# Editing a nanobody against a GspE N-terminal domain protein

Target sequence: MARQLTESDARIALKDHLGEKAMTARLAHGLLIDAETIIQMLDDPSVVRYPVQIRFDSEPLEPGEFAAPLPLGEHPSAGFCLCIHPFFEQQPEAWPLLIAYHIPSINYGEIVSHEDAEHFGSVLLGLDTETYYQALCELADSIPGSAGCG

Starting nanobody sequence: QVQLQESGGGLVQAGGSLTLSCAVSGLPFSLSSMGWFRQAPGKEREFVAAIGWSGGSTYYTDSVKGRFTISRDNAKNTVFLQMNSLKPEDTAVYYCAAVISLNVNYLSTEEWYAYWGQGTQVTVSS

Folding the sequences together gives this model.
């Protein structure tokens, strides 16, 4: 009997796909991903499918969030604002970590789990996943008044 | 805090020239694209000119091509609009706008820009 696809099978396939996309992007853009490089990746259609701009604004963010994508229209082709907490405006060394985390949800929407985003970002930045997760937690904790990773 | 401050507006006779400046602070200027828009009384705000982050891509609305030149100075975080051969139809409030993006394909689209100045009045008398 042909096996029906389950949600678990689909989740594994998405995670594997994201890992492959991250590795391809990393190899295309070089091994050291600094603030300029991660912003260049946002303009590369093989990495990010839709137009993206950056805005330093905490209004769209929930408490403790370091960044979030905001759709600029009803269809993803209208683009996204990636809204980054203003605390990080003068910390460009943090931008690769914060931005890489949100690339999957820009490309694929709400089906992207936290684990999917962590996998993508860790592969893109050349970090093991636990190291990437800890770095993100430290950044979230650094926001004044925040209570750590969610 | 991102701030865009226009200057250089004023009253000028038709055929004259003005240079508008927009001083930008609080954003990574060398990674940002800039635009000029204008709004005449009773009309919607319209695109005038834009310049990409590197300065290599420039765009102009048809009615200003050949008369206006957009430029940028990344050392001074400033974008300029040189306006020559001014016509009464150029009378408007001119707005500077910015977006932190290397994508240059949307620079004539008002909704693409995230940051806006307060505007400077240009009045061209006949």
């Amino acid at each position: 009997m042909a096996r029906q696809l389950t949600e678990s099978d689909a989740r594994i396939a998405l995670k594997d796909h994201l890992g492959e996309k991250a590795m391809t992007a990393r190899l295309a853009h070089g091994l050291l991903i600094d603030a300029e490089t991660i912003i260049q990746m946002l303009d590369d259609p093989s990495v990010v499918r839709y137009p993206v701009q950056i805005r330093f604004d905490s209004e769209p963010l929930e408490p403790g969030e370091f960044a979030a994508p905001l759709p600029l229209g009803e269809h993803p082709s209208a683009g996204f604002c990636l809204c980054i907490h203003p605390f990080f405006e003068q910390q460009p060394e943090a931008w690769p970590l914060l931005i890489a985390y949100h690339i999957p949800s820009i490309n694929y929407g709400e089906i992207v789990s936290h684990e999917d985003a962590e996998h993508f970002g860790s592969v893109l930045l050349g970090l093991d996943t636990e190291t990437y997760y800890q770095a993100l937690c430290e950044l979230a904790d650094s926001i004044p008044g925040s209570a750590g990773c969610g | 805090q991102v701030q865009l401050q226009e200057s250089g507006g004023g009253l000028v006779q038709a055929g004259g020239s003005l240079t508008l400046s927009c001083a930008v602070s609080g954003l990574p200027f060398s990674l940002s694209s800039m635009g000029w828009f204008r709004q005449a009384p009773g009309k919607e705000r319209e695109f005038v000119a834009a310049i990409g982050w590197s300065g290599g891509s420039t765009y102009y609305t048809d009615s200003v091509k050949g008369r206006f030149t957009i430029s940028r100075d990344n050392a001074k975080n400033t974008v300029f609009l040189q306006m020559n051969s001014l016509k009464p139809e150029d009378t408007a409030v001119y707005y500077c706008a910015a977006v932190i993006s290397l994508n240059v394909n949307y620079l004539s689209t008002e909704e693409w820009y995230a940051y806006w100045g307060q505007g400077t009045q240009v009045t061209v008398s006949s």

The target is a type II secretion system protein GspE N-terminal domain-containing protein from Phycisphaerae. Numbering runs sequentially along each chain, without an antibody scheme.

The site includes a target strand, from Val52 to Phe56, and a helix bearing Glu36, Ile39, Gln40 and Asp43. The nanobody's CDR3 loop lies along the strand and reaches the helix, while CDR1 meets the helix and the target's Trp95. Every structure here, and every gain, loss or tie, is a computed estimate rather than a measurement.

Edits are always in the nanobody, and each variant is built on and compared with the best design so far.

## Ser101Arg

Ser101, in CDR3, hydrogen-bonds to the backbone of the target's Val52 and rests against its Gln53. Does Ser101Arg loosen the nanobody's hold?

Yes, the predicted hold is much weaker, and no reliable binding pose emerges. Arginine is probably too long for a spot where a small hydroxyl reaches the target's backbone.

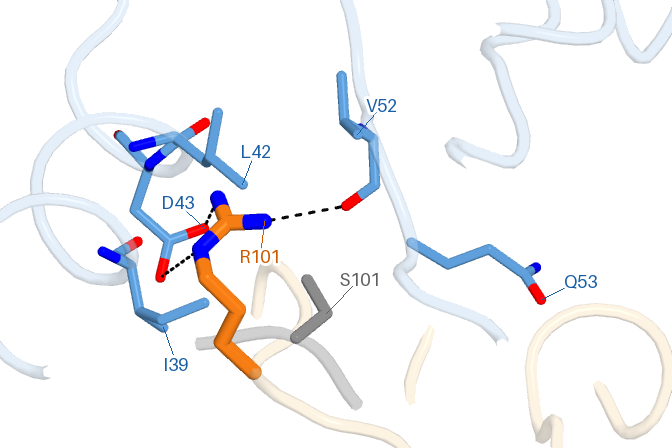
Ser101Arg near the target's Val52 and Gln53, with the old side chain gray, the new one orange and target residues blue. Only one of the repeated predictions is pictured each time, with dashes for its possible hydrogen bonds; the text counts only contacts that most of the models share.

## Val99Ala

Val99, also in CDR3, packs against the target's Gln53. Could Val99Ala boost binding?

No, predicted binding drops sharply, and the complex becomes uncertain. Valine's branched shape may both fit against Gln53 and keep the loop extended, which alanine would do less well.

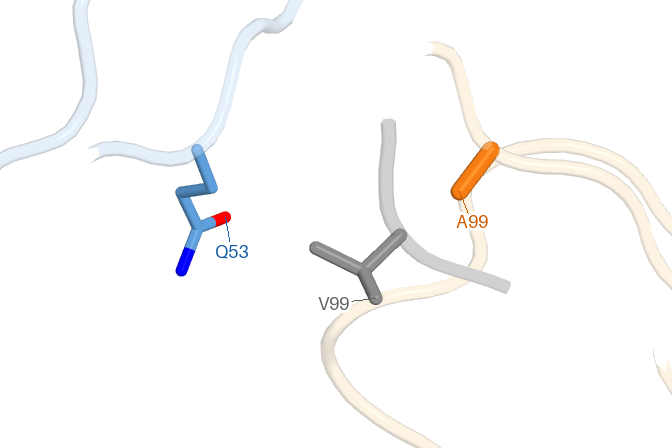
Val99Ala beside the target's Gln53.

## Leu27Asn, Ile100Arg and Leu102Phe

Leu27, in CDR1, grazes the target's Glu89. In CDR3, Ile100 pairs backbones with the target's Ile54 and packs on Ile54 and Phe56, while Leu102 lies against its Ile39, Gln40 and Asp43. Do Leu27Asn, Ile100Arg and Leu102Phe together weaken or strengthen the grip?

They weaken the modelled grip greatly, leaving no dependable pose. A charge at position 100 plausibly suits its hydrophobic neighbors poorly, but the three effects cannot be separated.

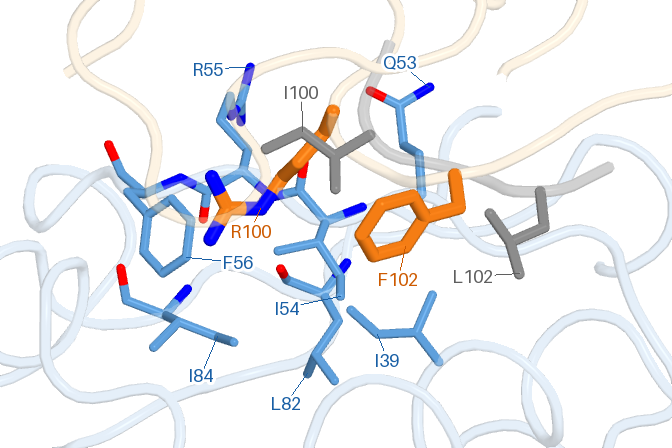
Leu102Phe and Ile100Arg laid onto the earlier design's pose, near the target's Ile39, Ile54 and Phe56.

## Leu102Ser

Leu102 sits against the target's helix at Ile39, Gln40 and Asp43. What would you anticipate from Leu102Ser alone?

A predicted improvement, and the edit is carried forward. Serine only brushes those residues, but the nanobody's Trp53 now packs on the target's Glu36 and Gln40, and its Asn103 on Asp43. A smaller side chain may let the neighboring residues settle against the helix.

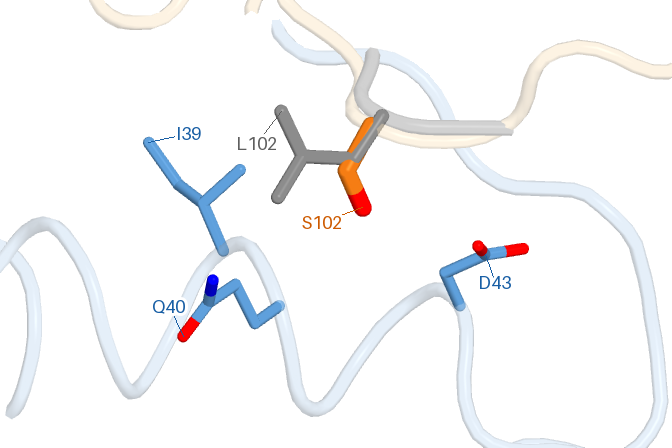
Leu102Ser beside the target's Ile39, Gln40 and Asp43.

## Ile100Leu, Ser102Ala and Trp112Phe

Ile100 holds the target's Ile54 and Phe56, and Ser102 skims the helix. Trp112, in CDR3, covers the target's Pro51, Val52 and Gln53, with a backbone hydrogen bond to Gln53. Is the variant with Ile100Leu, Ser102Ala and Trp112Phe a poorer binder?

Yes, it is predicted to be far poorer and has no convincing pose. These conservative swaps move a branch, remove a hydroxyl and shrink a ring, and any of them could be responsible.

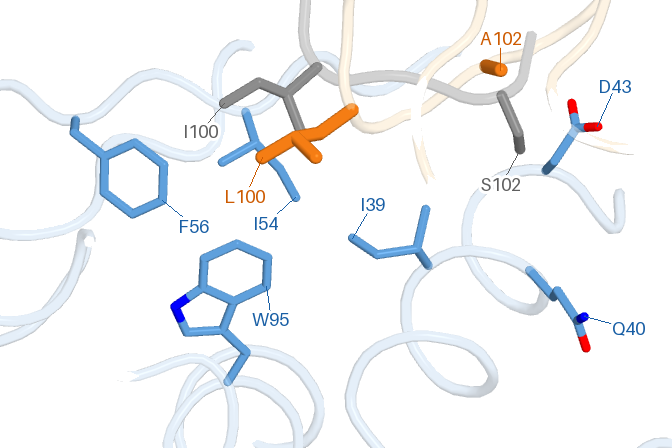
Ile100Leu and Ser102Ala near the target's Ile39, Asp43, Ile54 and Phe56.

## Val104Phe

Val104, in CDR3, makes no lasting contact with the target. Does Val104Phe reduce the hold?

No, the predicted hold becomes much firmer, and the edit stays. Phenylalanine makes no lasting contact either, but its neighbors do. Ser102 gains a hydrogen bond to the backbone of the target's Ile39, while Asn103 gains one to the backbone of Val52 and packs on Pro51.

The nanobody gives up Leu31's packing on Ile39, Asn103's packing on Asp43 and Tyr115's bond to the Phe56 backbone. The benefit seems indirect, perhaps because the ring supports a better loop shape.

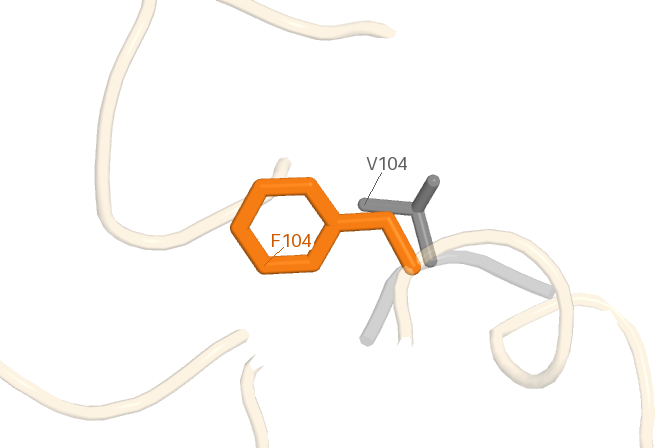
Val104Phe, with no target residue close enough to be drawn.

## Leu27Arg, Ile100Leu and Asn103Gly

Leu27 lightly touches the target's Glu89, and Ile100 pairs with its strand. Asn103 hydrogen-bonds to the target's Asp43 and Val52 backbone and packs on Pro51. Could Leu27Arg, Ile100Leu and Asn103Gly boost binding?

No, computed binding falls steeply, with no trustworthy pose. Glycine removes the amide linking helix and strand, though the other edits may also matter. Ile100Leu has now appeared in two much weaker variants, but never alone.

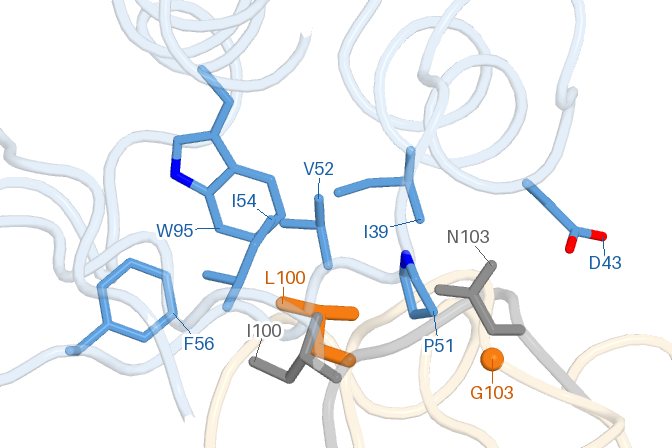
Ile100Leu and Asn103Gly near the target's Asp43, Pro51, Val52, Ile54 and Phe56.

## Asn103Tyr

Asn103 spans the target's Asp43, Pro51 and Val52. Does Asn103Tyr weaken or strengthen the grip?

It weakens the predicted grip severely, and the nanobody's placement becomes unclear. Tyrosine can form hydrogen bonds, but its hydroxyl, at the far end of a ring, probably cannot stand in for the compact amide.

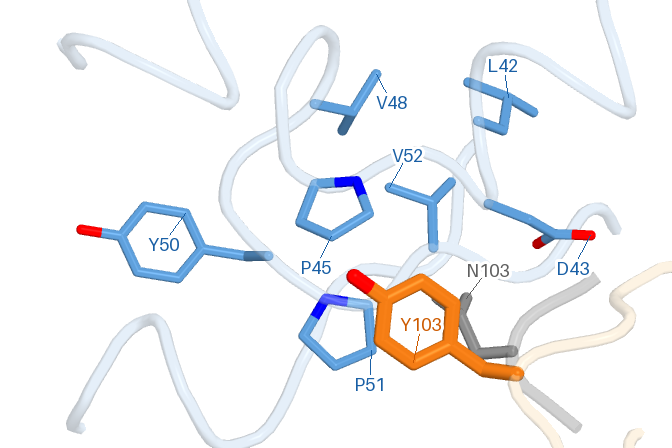
Asn103Tyr among the target's Leu42, Asp43, Pro51 and Val52.

## Asn103Phe

Asn103 again starts with its bonds to the target's Asp43 and Val52. What would you expect from Asn103Phe?

A large predicted decline. The ring packs on the target's Leu42, Asp43 and Pro51, but both hydrogen bonds disappear, as does Ser101's bond to Val52. Ser102 gains packing on Asp43, and Tyr115 regains its bond to Phe56. These additions apparently cannot replace the polar network.

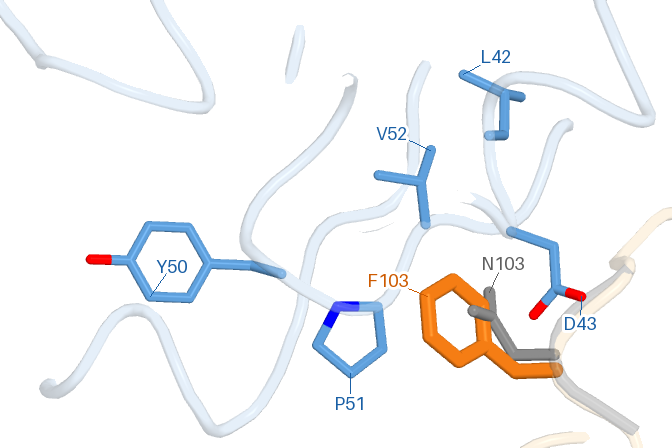
Asn103Phe beside the target's Leu42, Asp43, Pro51 and Val52.

## Leu27Tyr, Leu31Asn and Asn103Trp

In CDR1, Leu27 brushes the target's Glu89, and Leu31 packs on its Glu36 and Trp95. Asn103 links the target's helix and strand. Do Leu27Tyr, Leu31Asn and Asn103Trp make a poorer binder?

Yes, a far poorer one in the prediction, without a settled pose. That agrees with the other rings at position 103, although the CDR1 edits could contribute.

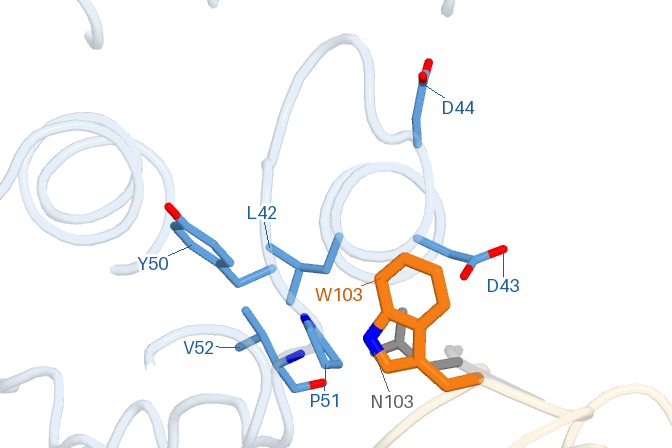
Asn103Trp laid onto the earlier design's pose, near the target's Asp43, Pro51 and Val52.

## Tyr106Arg

Tyr106, in CDR3, rests on the target's Pro51. Does Tyr106Arg loosen the hold?

No, the modelled hold becomes firmer, and the edit is kept. Arginine preserves the Pro51 packing and adds a hydrogen bond to the backbone of the target's Ser77. Its long stem and polar tip likely let it do both jobs.

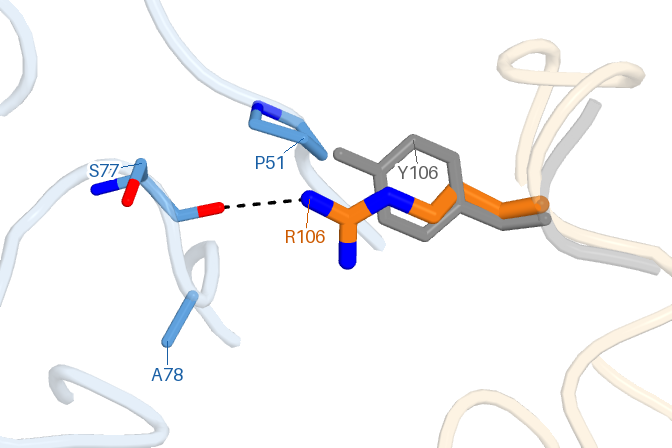
Tyr106Arg near the target's Pro51, Ser77 and Ala78.

## Trp53Ile, Ser54Thr and Glu111Asp

In CDR2, the nanobody's Trp53 packs on the target's Glu36, Ile39 and Gln40, and Ser54 just reaches Gln40. Glu111, in CDR3, has no persistent target contact. Could Trp53Ile, Ser54Thr and Glu111Asp boost binding?

Yes, predicted binding improves, and all three carry forward. The nanobody's Ile53 only skims Ile39 and Gln40, Thr54 packs on Gln40, and Asp111 still has no steady partner. Leu31 gains packing on the target's Ala35, while Ser102 packs on Ile39 and bonds to the Asp43 backbone. Less bulk at position 53 may let the helix sit closer, but no single edit can be credited.

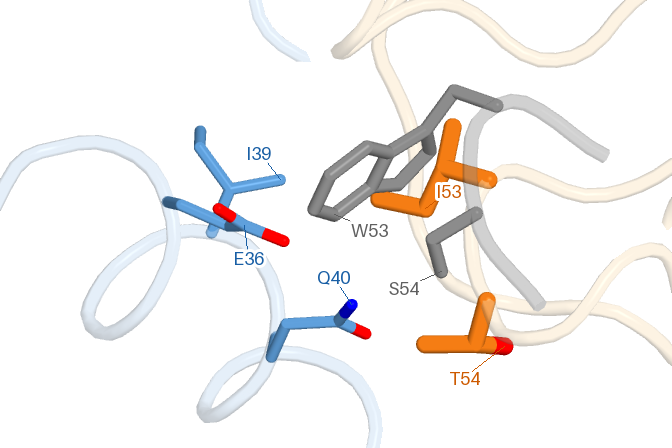
Trp53Ile and Ser54Thr beside the target's Glu36, Ile39 and Gln40.

## Leu31Met

Leu31 now lies against the target's Ala35, Glu36 and Trp95. Does Leu31Met weaken or strengthen the grip?

Neither: the computed grip is essentially unchanged, so leucine stays. Methionine touches the same residues, suggesting that either similarly sized hydrophobic side chain can serve.

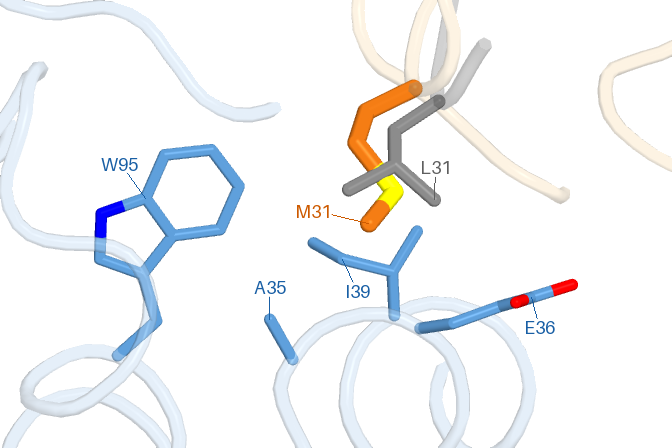
Leu31Met near the target's Ala35, Glu36 and Trp95.

## Asn103Arg

Asn103 now hydrogen-bonds to the backbones of the target's Leu42 and Val52 and to Asp43, and packs on Pro51. What would you anticipate from Asn103Arg?

A steep predicted decline. Arginine forms a salt bridge with Asp43 and keeps the Leu42 bond and Pro51 packing, while Ile100 gains contact with the target's Ile39. However, positions 103 and 101 both lose their bonds to Val52, and Ser102 loses its Ile39 packing and Asp43 backbone bond. As with the rings, a larger side chain seems to disturb the surrounding network.

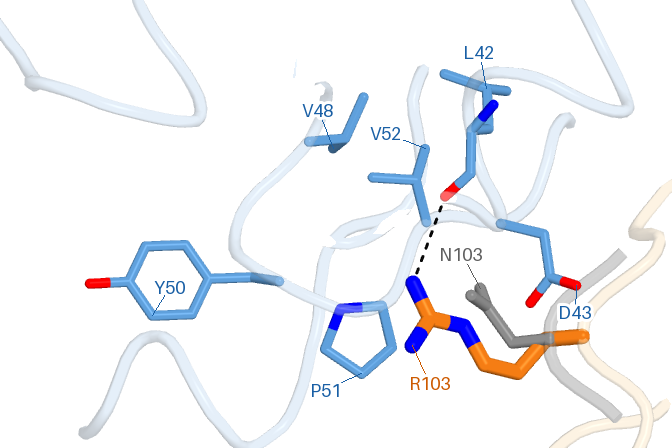
Asn103Arg among the target's Leu42, Asp43, Pro51 and Val52.

## Val99His

Val99 still packs on the target's Gln53. Is the Val99His variant a poorer binder?

Yes, it is predicted to be much poorer, and its pose is unreliable. With both smaller alanine and larger histidine faring badly, valine's particular shape probably matters.

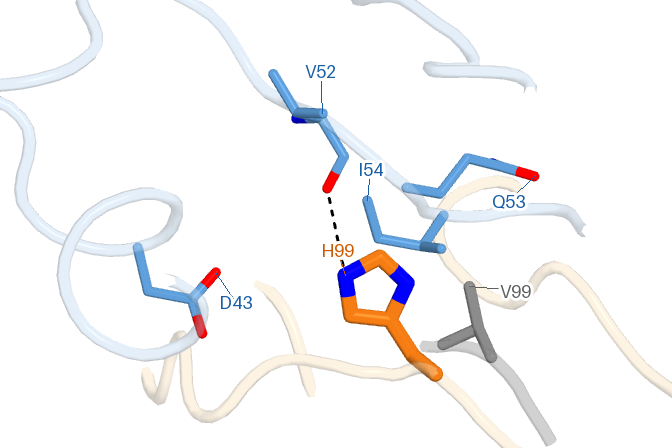
Val99His near the target's Val52, Gln53 and Ile54.

## Gly26Asp, Val99Ile and Ser102Tyr

Gly26, in CDR1, grazes the target's Glu89, and Val99 meets its Gln53. Ser102 bonds to the backbones of the target's Ile39 and Asp43 and packs on Ile39 and Gln40. Do Gly26Asp, Val99Ile and Ser102Tyr reduce the hold?

Yes, the predicted hold is greatly reduced, and no clear pose remains. Tyrosine could crowd the helix, aspartate could repel Glu89, or isoleucine could overfill valine's place. This variant cannot distinguish among them.

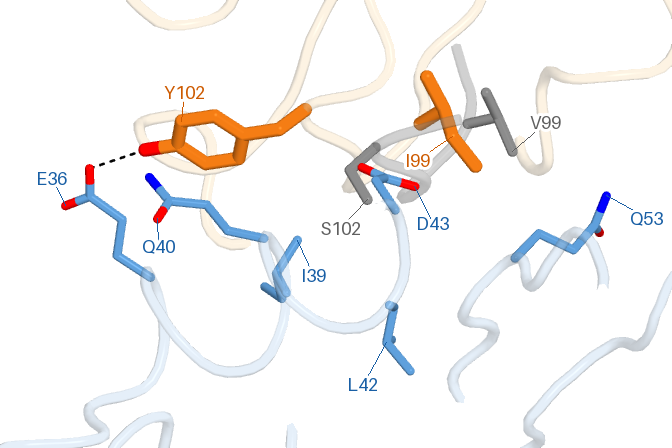
Ser102Tyr and Val99Ile near the target's Ile39, Gln40, Asp43 and Gln53.

## Thr109Val

Thr109, in CDR3, has no steady contact with the target. Could Thr109Val boost binding?

No, predicted binding falls sharply, and the pose becomes uncertain. Target contacts do not explain this, though the lost hydroxyl may help hold the loop's own shape.

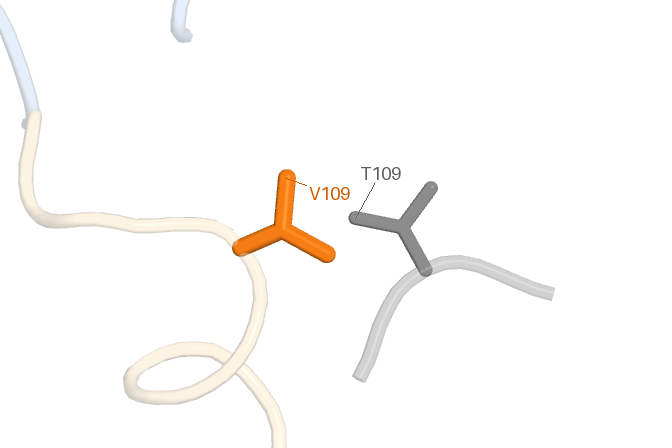
Thr109Val laid onto the earlier design's pose, with no target residue close enough to be drawn.

## The resulting nanobody

The best design overall carries Trp53Ile, Ser54Thr, Leu102Ser, Val104Phe, Tyr106Arg and Glu111Asp. It is predicted to bind far better than the starting nanobody, and its interface is modelled with confidence.

Final sequence: QVQLQESGGGLVQAGGSLTLSCAVSGLPFSLSSMGWFRQAPGKEREFVAAIGITGGSTYYTDSVKGRFTISRDNAKNTVFLQMNSLKPEDTAVYYCAAVISSNFNRLSTEDWYAYWGQGTQVTVSS

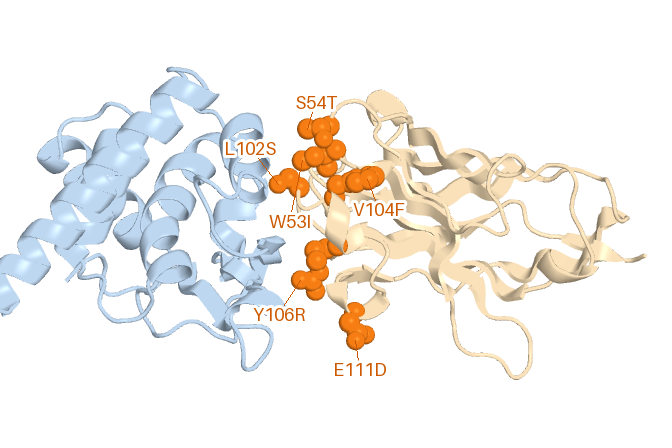
The final complex, with the target pale blue, the nanobody pale orange and side chains that differ from the start as orange spheres.

## What does this target want from a binder?

The predictions favor a CDR3 that follows the target's strand. That means valine at 99 against Gln53, hydrophobic Ile100 pairing with Ile54 and touching Phe56, and small Ser101 bonding to Val52. Trp112 supplies a broad surface across the target's Pro51 to Gln53, Leu72 and Gly79, although neither it nor Ile100 is changed alone.

Between helix and strand, the predictions favor compact polar side chains, with Ser102 and Asn103 bonding to the target's backbone. They also favor phenylalanine at 104, probably for loop shape, and arginine at 106, reaching the target's Ser77. Beyond CDR3, Pro28 and either leucine or methionine at 31 cover the target's Trp95, while the nanobody's Ile53 and Thr54 are favored as a set with Asp111.

The predictions argue against bulky side chains at 101 to 103, against replacing Val99, and against trading the hydrogen bonds at 103 for ring packing or a salt bridge. They also advise care with loop residues such as Thr109, which can matter greatly without steadily touching the target.